The target was a MarR family transcriptional regulator from Alistipes.

Target sequence (its residues carry no prefix below): MILKPLHIRFLAAMQNIVEDKKARRVVPSAALSMELVHFLKLSRAEVERIGAELATAGEISTGDTINQKYYKPSNE

Starting antibody Fv (heavy chain H: and light chain L:, each numbered sequentially): VH: QVQLVESGPGLVQPSQSLSITCTVSGFSLNQNFMHWVRQSPGKGLEWLGVIFRRGNAYYNAAFISRLSITKDNSKSQVFFKMNSLQPNDTAVYYCDRSKFFWVLSDYWGQGTLVTVSA VL: DVLMTQSPLSLPVSLGDQASISCRSSQTVDDFFGFIFVEWYLQKPGQSPKLLIYKLKNRTYGVPDRFSGSGSGTDFTLKISRVEAEDLGVYYCFQSFALNFTFGGGTKLEIK

Folding the sequences together gives this model.
């Protein structure tokens, strides 16, 4: 897959959120949809679309919480 | 220890394609990002693109129409292919490793000189 | 593209001097967290570039503490508190925030 600028911005924001949570010992250490909405200034629908594309490409893993999706690097 | 060795053709005719192989040792391609950079007297250092751990690639927009970066994790090799070379593509081409795609490199190959004849 | 403009182009020094190298970006290169995505590289004659500093101020392993990075907005500085012979070469700044990633034009640190 050829990555686009928004994929790169998503990955950077996700990684920074994950590292911040690890440093504060917050578990699970995953980025939430609404955190990414806040950082990226994008709609939730757009964040979740980009997240799904990157998960299909194998760069991230995604799952569900009660009310939103989470994202983390694939090997976590 | 960590080594990166670029192997290229040296001389390329105008309008032909360039193929360079970066052979690595001391680390795994599936856990690292690989960047390509070139250096020329006229343009200095130019970042060309990056291949991610899973083989997804991001290219410098000026090169996206003629550049392909691929890899074979089992052979520890990264492949750089650029089409339609012209004399101003004459440069030293480097592969470089990073643990993060937003940090260019903590290890560089020695570079390979590619000359495009006028 | 983000233009990275370095000054001076050549910086002659005596050993033991403090050196200061400037890099200016055509736009900000910081994220929402405030991390500034500026790197500094040293290229010695006949060698590949070597990473000294990433995210503005973080020294890589083995880089002496006489090297320091600083800056804000669009203005970034690499300082060398006491220049040694091994510090001579060409210094490049680099930004990895805005796509495409871009290098500065270089600053040659050389003996007077």
């Amino acid at each position: 897959m050829i990555l686009k600028p928004l994929h790169i911005r998503f990955l950077a924001a996700m990684q920074n959120i994950v590292e911040d949570k690890k440093a504060r010992r917050v578990v699970p250490s995953a980025a939430l949809s609404m955190e990414l909405v806040h950082f990226l200034k994008l709609s939730r629908a757009e964040v979740e679309r980009i997240g799904a594309e990157l998960a299909t490409a194998g760069e991230i893993s995604t799952g569900d919480t009660i009310n939103q999706k989470y994202y983390k690097p694939s090997n976590e | 220890q960590v080594q990166l060795v670029e192997s290229g053709p040296g001389l390329v005719q105008p309008s032909q394609s360039l193929s360079i192989t970066c052979t690595v040792s001391g680390f795994s391609l599936n856990q690292n990002f690989m960047h390509w950079v070139r250096q020329s007297p006229g343009k200095g250092l130019e970042w060309l693109g990056v291949i991610f751990r899973r083989g997804n690639a991001y290219y410098n927009a000026a090169f996206i129409s003629r550049l392909s970066i691929t890899k074979d994790n089992s052979k520890s090799q990264v492949f750089f292919k650029m089409n339609s070379l012209q004399p101003n593509d004459t440069a030293v081409y480097y592969c470089d490793r990073s643990k993060f795609f937003w940090v260019l490199s903590d290890y560089w190959g020695q570079g390979t000189l590619v000359t495009v004849s006028a | 593209d983000v233009l990275m403009t370095q000054s001076p182009l050549s910086l002659p020094v005596s050993l033991g001097d403090q050196a200061s190298i400037s890099c200016r970006s055509s736009q900000t290169v910081d994220d929402f967290f405030g991390f500034i995505f500026v790197e500094w590289y040293l290229q010695k004659p006949g060698q590949s570039p070597k990473l000294l500093i990433y995210k503005l101020k973080n020294r890589t392993y083995g880089v002496p503490d006489r090297f320091s990075g600083s800056g804000s907005g669009t203005d970034f500085t690499l300082k060398i508190s006491r220049v040694e012979a091994e510090d001579l070469g060409v210094y490049y700044c680099f930004q990895s925030f805005a796509l495409n990633f871009t290098f500065g034009g270089g600053t040659k640190l050389e003996i007077k």

All structures and binding effects described here were predicted by computation, and none was measured in a laboratory.

For binding to the target, L:L99I was predicted to be neutral. L:Leu99, in CDR-L3, lay against Pro5 and Ile8 on a helix near the target's N-terminus, and isoleucine reached the same residues. The two side chains are equal in size and similarly hydrophobic, and this patch seemed indifferent to where the branch fell. The starting design remained the incumbent, the best design so far and the basis for the next variant.

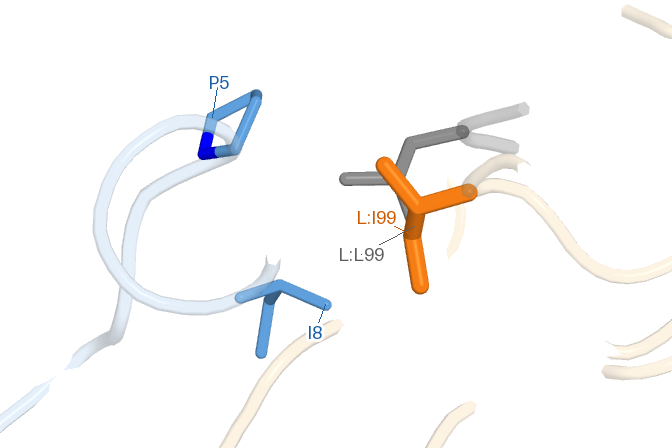
L:L99I beside target Pro5 and Ile8, with the old side chain in gray, the new one in orange and the target's residues in blue. In every panel, a dashed line is a polar contact in that particular model; the text follows the consensus of the predictions, so the two can differ.

Introduced into this binder, H:R54V/H:Y59T was a predicted setback for binding. Both positions are in CDR-H2. H:Arg54 had rested on the target's Gly58–Glu59 loop, with a backbone hydrogen bond to Glu59, whereas valine merely touched Glu59. H:Tyr59 had covered Ile2, and the shorter threonine found no lasting partner. Either loss could have been responsible, and the pair was dropped.

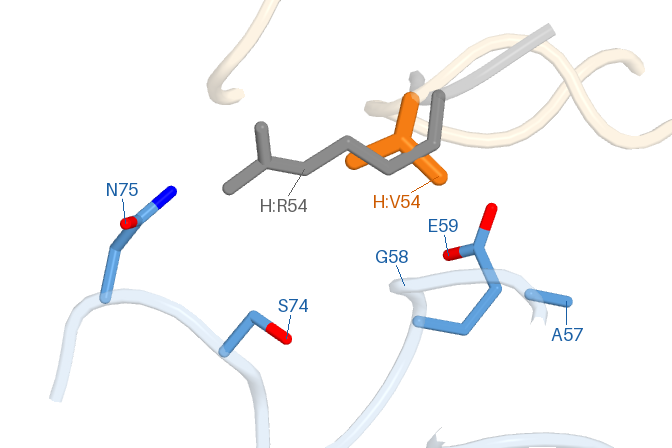
H:R54V with target Ala57, Gly58, Glu59, Ser74 and Asn75.

Made in the incumbent, H:A57L produced a gain in modelled binding. H:Ala57, also in CDR-H2, was hydrogen-bonded backbone to backbone with Met1 and Leu3. Leucine preserved that pairing and added side-chain contact with Ile2, so the gain plausibly came from burying more nonpolar surface along the target's N-terminus. Nearby, H:Arg54 let go of Glu59 and bonded to the backbone of Gly58. The edit was carried forward.

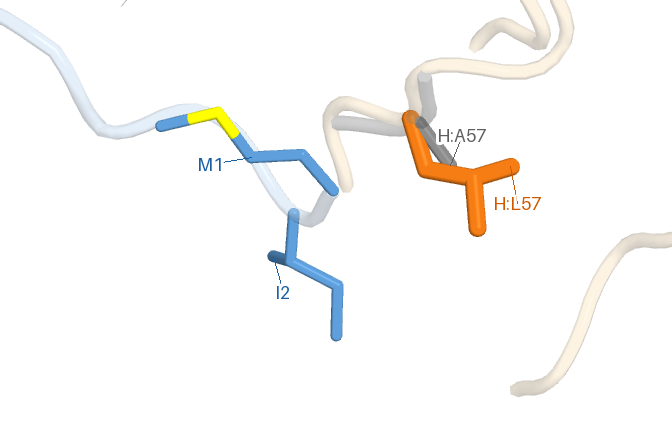
H:A57L with target Met1 and Ile2.

With H:F52L/L:D31L/L:F97L made, the binder was expected to grip the target more tightly than the incumbent did. In CDR-H2, H:Phe52 had touched Leu3, Ile8, Leu11 and Glu59, of which leucine retained only Leu3 and Glu59. In CDR-L1, L:Asp31 had hydrogen-bonded to Asn16, while its replacement just grazed Phe39. In CDR-L3, L:Leu97 met Ala12, where phenylalanine had made no stable contact.

The surroundings shifted too. H:Phe100 gained Glu19 and H:Arg54 returned from the Gly58 backbone to Glu59, while H:Leu57 lost Ile2 and H:Phe101 lost Ala12. With so much given up, the contacts did not readily explain the improvement, and no single edit could be credited. All three entered the incumbent.

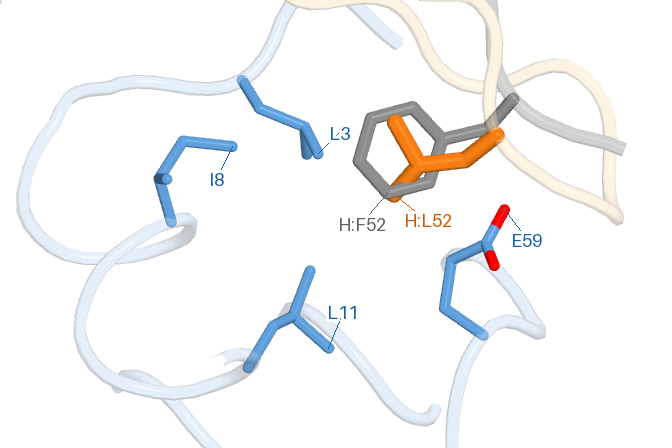
H:F52L with target Leu3, Ile8, Leu11 and Glu59.

In binding terms, L:F33Y was computed to be neutral. This CDR-L1 ring lay against the target's Phe39 with or without the hydroxyl, which found no hydrogen-bond partner. New contacts from H:Leu57 to Ile2 and from L:Phe32 to Ala12 brought no clear benefit, and the edit was not kept.

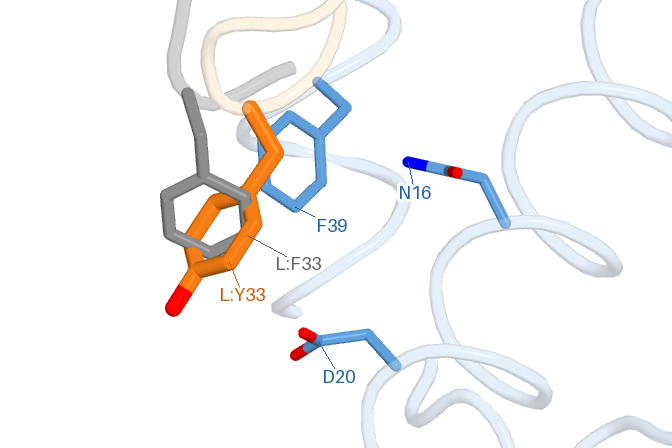
L:F33Y with target Asn16, Asp20 and Phe39.

In this binder, L:L99P was a neutral change for predicted binding. L:Leu99 by now touched only Pro5. Proline touched Ile8 instead, and L:Phe33 picked up Asn16. Taken with the earlier isoleucine, this suggested that the position accepted nonpolar side chains of differing shape. Leucine stayed.

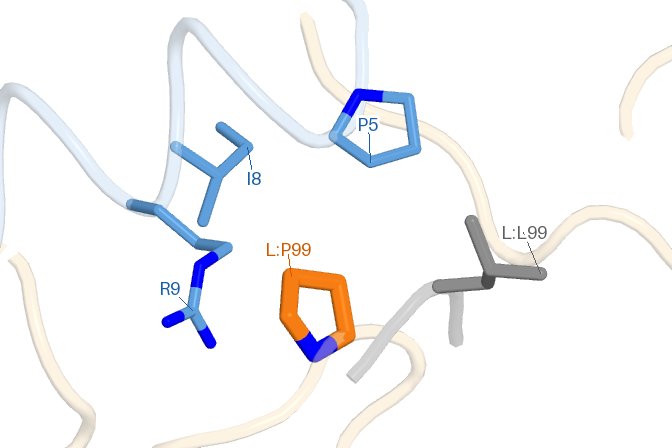
L:L99P with target Pro5, Ile8 and Arg9.

Introduced into the incumbent, L:L97E produced no net change in computed binding. The leucine's contact with Ala12 gave way to a glancing one between glutamate and Arg9, and H:Tyr58 lost Lys4. Glutamate and arginine can form a salt bridge, but none appeared here. The Ala12 contact at this position therefore seemed dispensable, and the incumbent stood.

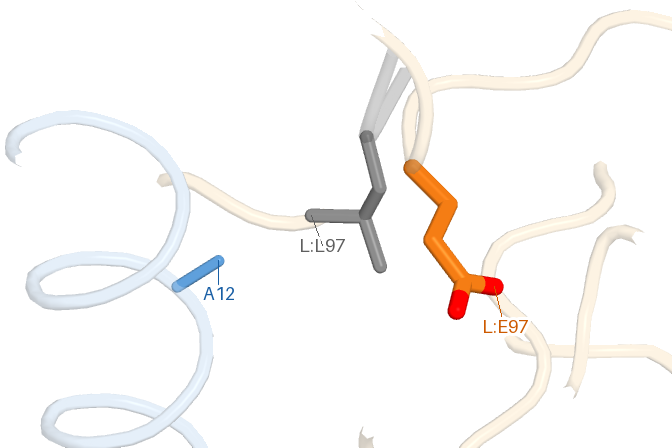
L:L97E with target Ala12.

Once H:F100Y was made, the binder was predicted to hold the target about as tightly as the incumbent did. Either ring at this CDR-H3 position lay across Gln15 and Glu19, a turn apart on the target helix. Although both are polar, the new hydroxyl bonded to neither, so the ring itself probably supplied what mattered. Phenylalanine was retained.

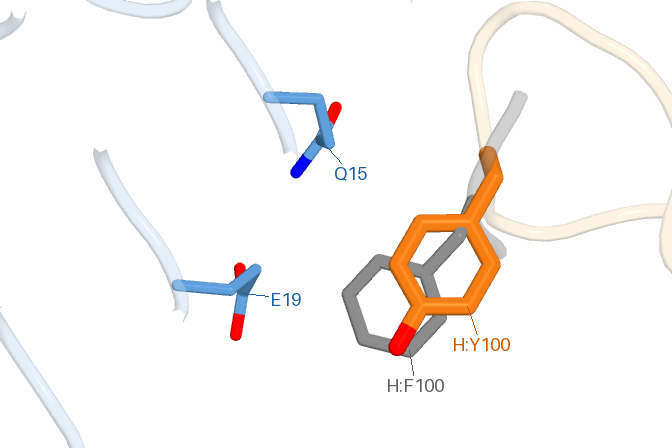
H:F100Y with target Gln15 and Glu19.

For binding to the target, H:L57K/H:W102Y/L:F33M came out neutral in the predictions. H:Lys57 kept the pairing with Met1 and Leu3, as expected of bonds made through the main chain. In CDR-H3, H:Trp102 had spanned Gln15, Asn16 and Glu19, and the smaller tyrosine sat on Ala12 and Gln15. The flexible L:Met33 kept Phe39 and also reached Ala13, Asn16 and Ile17. Elsewhere, H:Phe101 and L:Phe32 gained Ala12, and L:Phe101 lost Ile8. Gains and losses may have cancelled, and none of the edits was adopted.

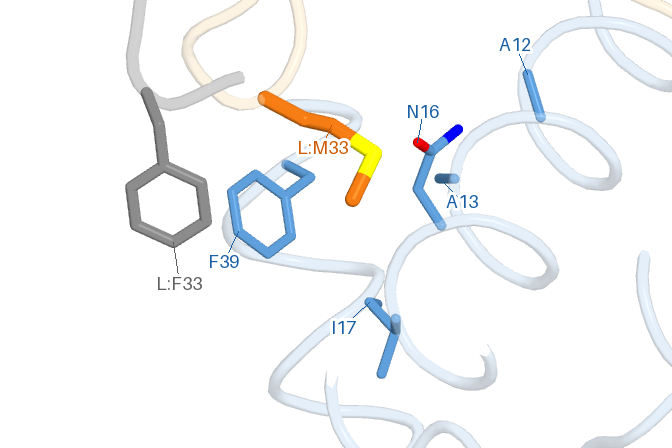
L:F33M with target Ala12, Ala13, Asn16, Ile17 and Phe39, the old binder overlaid on the new pose.

Introduced into this binder, H:Y58M/L:F101L was a large setback for modelled binding. H:Tyr58 in CDR-H2 had covered Leu3, Lys4, Pro5 and Ile8, and methionine no longer reached Leu3. L:Phe101 in CDR-L3 had also touched Ile8, but leucine fell out of contact. New contacts from L:Leu99 to Ile8, L:Phe32 to Ala12 and L:Phe33 to Asn16 did not compensate. The patch around Ile8 appeared to favor broad aromatic rings, though the variant could not show which ring mattered more. Both edits were discarded.

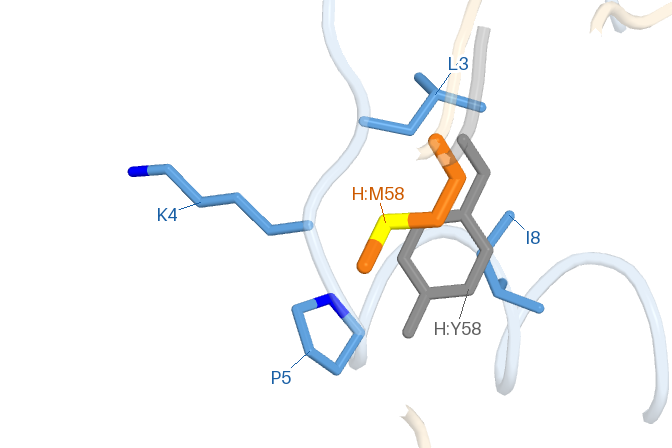
H:Y58M with target Leu3, Lys4, Pro5 and Ile8.

Applied to the incumbent, H:N56D/H:W102M/L:K55H produced a large loss in predicted binding. H:Asn56 in CDR-H2 had hydrogen-bonded to Glu59 and to the backbones of the target's Met1 and Ala57. Aspartate, whose side chain cannot normally donate a hydrogen bond, kept only the bond to Met1 and set a negative charge beside Glu59. H:Met102 touched Ala12 in place of Gln15, Asn16 and Glu19, and H:Phe100 also lost Glu19. In CDR-L2, L:Lys55 had bonded to Asn16, which histidine did not reach. H:Leu57 gained Ile2 and L:Phe33 gained Asn16. Charge repulsion was a likely contributor, but all three edits removed contacts, and the set was rejected.

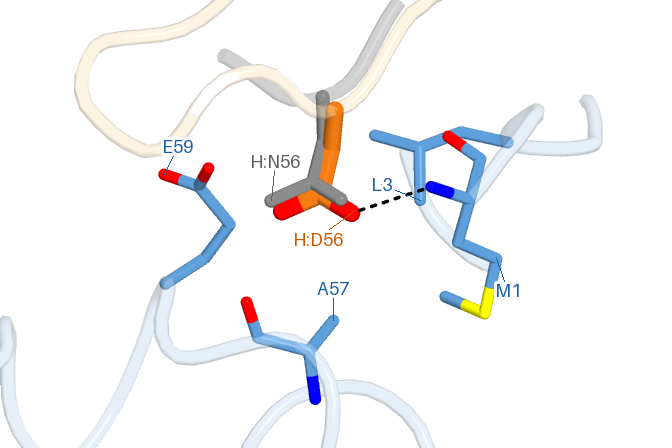
H:N56D with target Met1, Leu3, Ala57 and Glu59.

After H:R54P/H:F101Y, the binder was expected to grip the target more tightly than the incumbent did. H:Pro54 stayed against Gly58 and Glu59 without arginine's backbone hydrogen bond, so neither that bond nor the positive charge appeared essential. In CDR-H3, H:Phe101 had been touching only Ile8. Tyrosine settled against Leu11, Ala12, Gln15 and Glu59, with a backbone hydrogen bond to Gln15 and a side-chain one to Glu59. H:Leu57 regained Ile2, while H:Leu52 lost Leu3 and H:Asn56 lost its packing against Glu59 but kept the bond.

A ring tipped with a hydroxyl suits a site where a nonpolar helix face adjoins a carboxylate. That made the tyrosine a plausible source of the gain, although it was not tested apart from the proline. Both edits were carried forward.

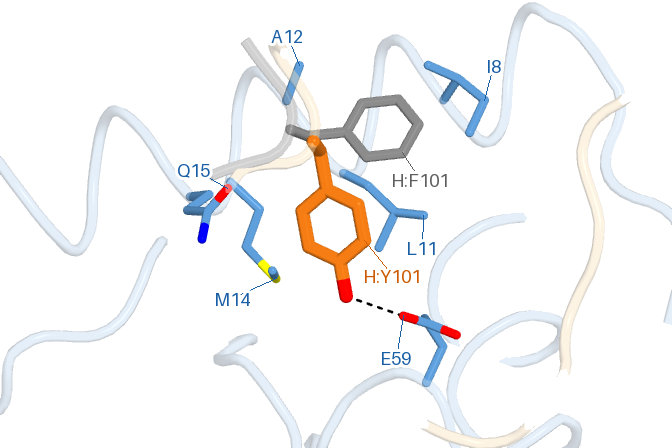
H:F101Y with target Ile8, Leu11, Ala12, Met14, Gln15 and Glu59.

For binding to the target, H:K99S/H:Y101D/L:F33V was predicted to be strongly detrimental. The variant yielded no reliable bound structure, so its contacts could not be read. In the incumbent, H:Lys99 in CDR-H3 had a backbone hydrogen bond to Gln15, H:Tyr101 bridged the helix and Glu59, and L:Phe33 met Phe39. Aspartate would have removed the bridging ring and brought like charge toward Glu59, but the other two truncations may also have contributed. The incumbent was unchanged.

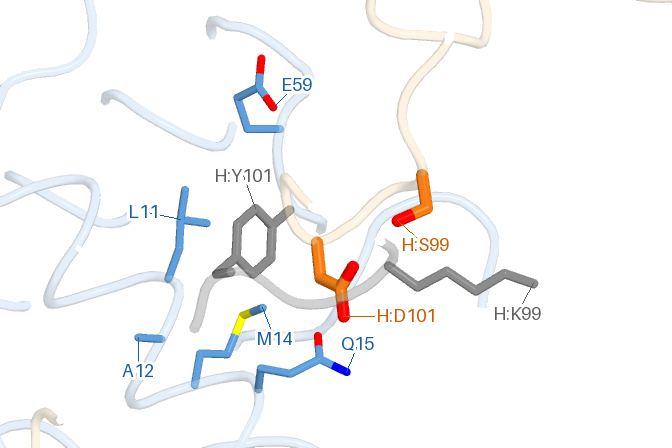
H:Y101D and H:K99S with target Leu11, Ala12, Met14, Gln15 and Glu59.

Introduced alone, H:N56S was a setback for computed binding. Serine touched Met1, Leu3 and Glu59 and bonded to Glu59 through both side chain and backbone, but it lacked asparagine's bonds to the backbones of the target's Met1 and Ala57. H:Tyr101 also lost its hydrogen bond and packing with Glu59, although H:Leu52 regained Leu3. As with the earlier aspartate, the result suggested that the neutral amide was best placed to link the target's N-terminus to the region around Glu59. Asparagine was kept.

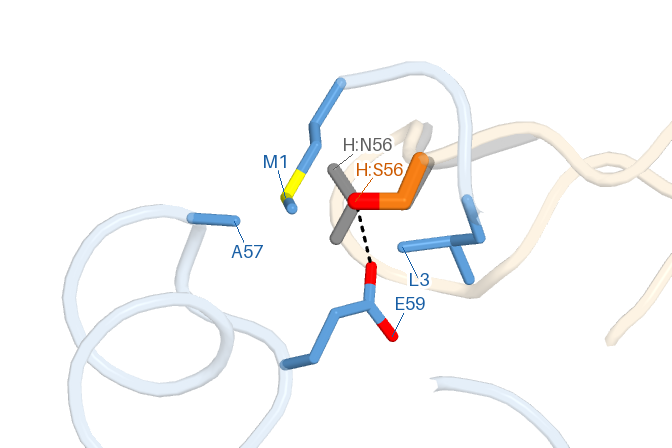
H:N56S with target Met1, Leu3, Ala57 and Glu59.

Made in the incumbent, L:F37Y produced no net change in predicted binding. L:Phe37 in CDR-L1 had leaned on Asn16, and tyrosine hydrogen-bonded to it instead. The new bond may only have repaid the cost of separating those polar groups from water. The edit was not adopted.

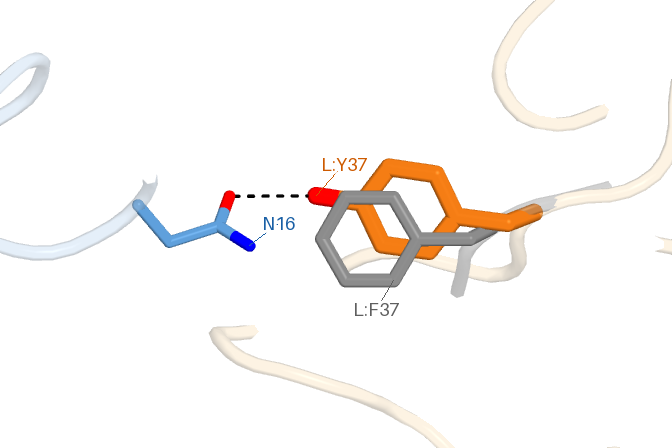
L:F37Y with target Asn16.

The best design overall carried H:F52L/H:R54P/H:A57L/H:F101Y/L:D31L/L:F97L. It was predicted to bind far better than the starting design, and its interface was modelled with confidence.

Final sequence: VH: QVQLVESGPGLVQPSQSLSITCTVSGFSLNQNFMHWVRQSPGKGLEWLGVILRPGNLYYNAAFISRLSITKDNSKSQVFFKMNSLQPNDTAVYYCDRSKFYWVLSDYWGQGTLVTVSA VL: DVLMTQSPLSLPVSLGDQASISCRSSQTVDLFFGFIFVEWYLQKPGQSPKLLIYKLKNRTYGVPDRFSGSGSGTDFTLKISRVEAEDLGVYYCFQSLALNFTFGGGTKLEIK

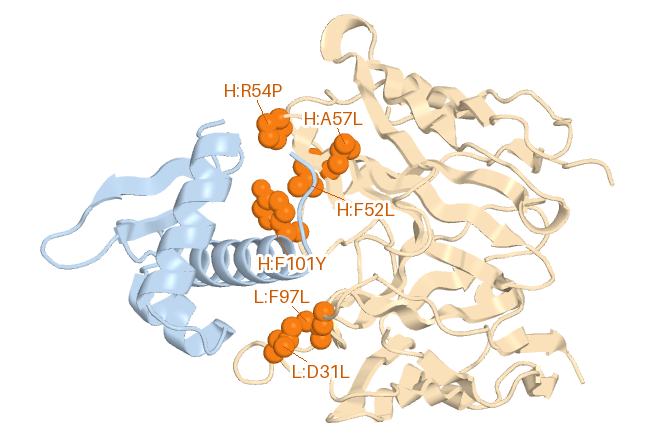
The whole final complex, with the target in pale blue, the binder in pale orange and the side chains that differ from the start as orange spheres.

The predictions favored a CDR-H2 that followed the target's N-terminus: backbone pairing with Met1 and Leu3 at H:57, preferably with leucine over alanine, and aromatic rings at H:58 and H:59 covering Ile2 through Pro5 and Ile8. Asparagine at H:56 and tyrosine at H:101 both bonded to Glu59, with H:Leu52 and H:Pro54 alongside, and the tyrosine also covered Leu11, Ala12 and Gln15. Further support came from rings at H:100 against Gln15 and Glu19, L:101 against Ile8, and L:32 and L:33 against Phe39, and from the bonds of H:Lys99 to Gln15 and L:Lys55 to Asn16.

L:97 and L:99 tolerated the changes tried, and added hydroxyls at H:100, L:33 and L:37 brought no predicted gain. The predictions argued against shortening H:Asn56 and, on the evidence of combined edits only, against placing acidic side chains near Glu59 or removing the rings that covered Ile2, Ile8 and Leu11.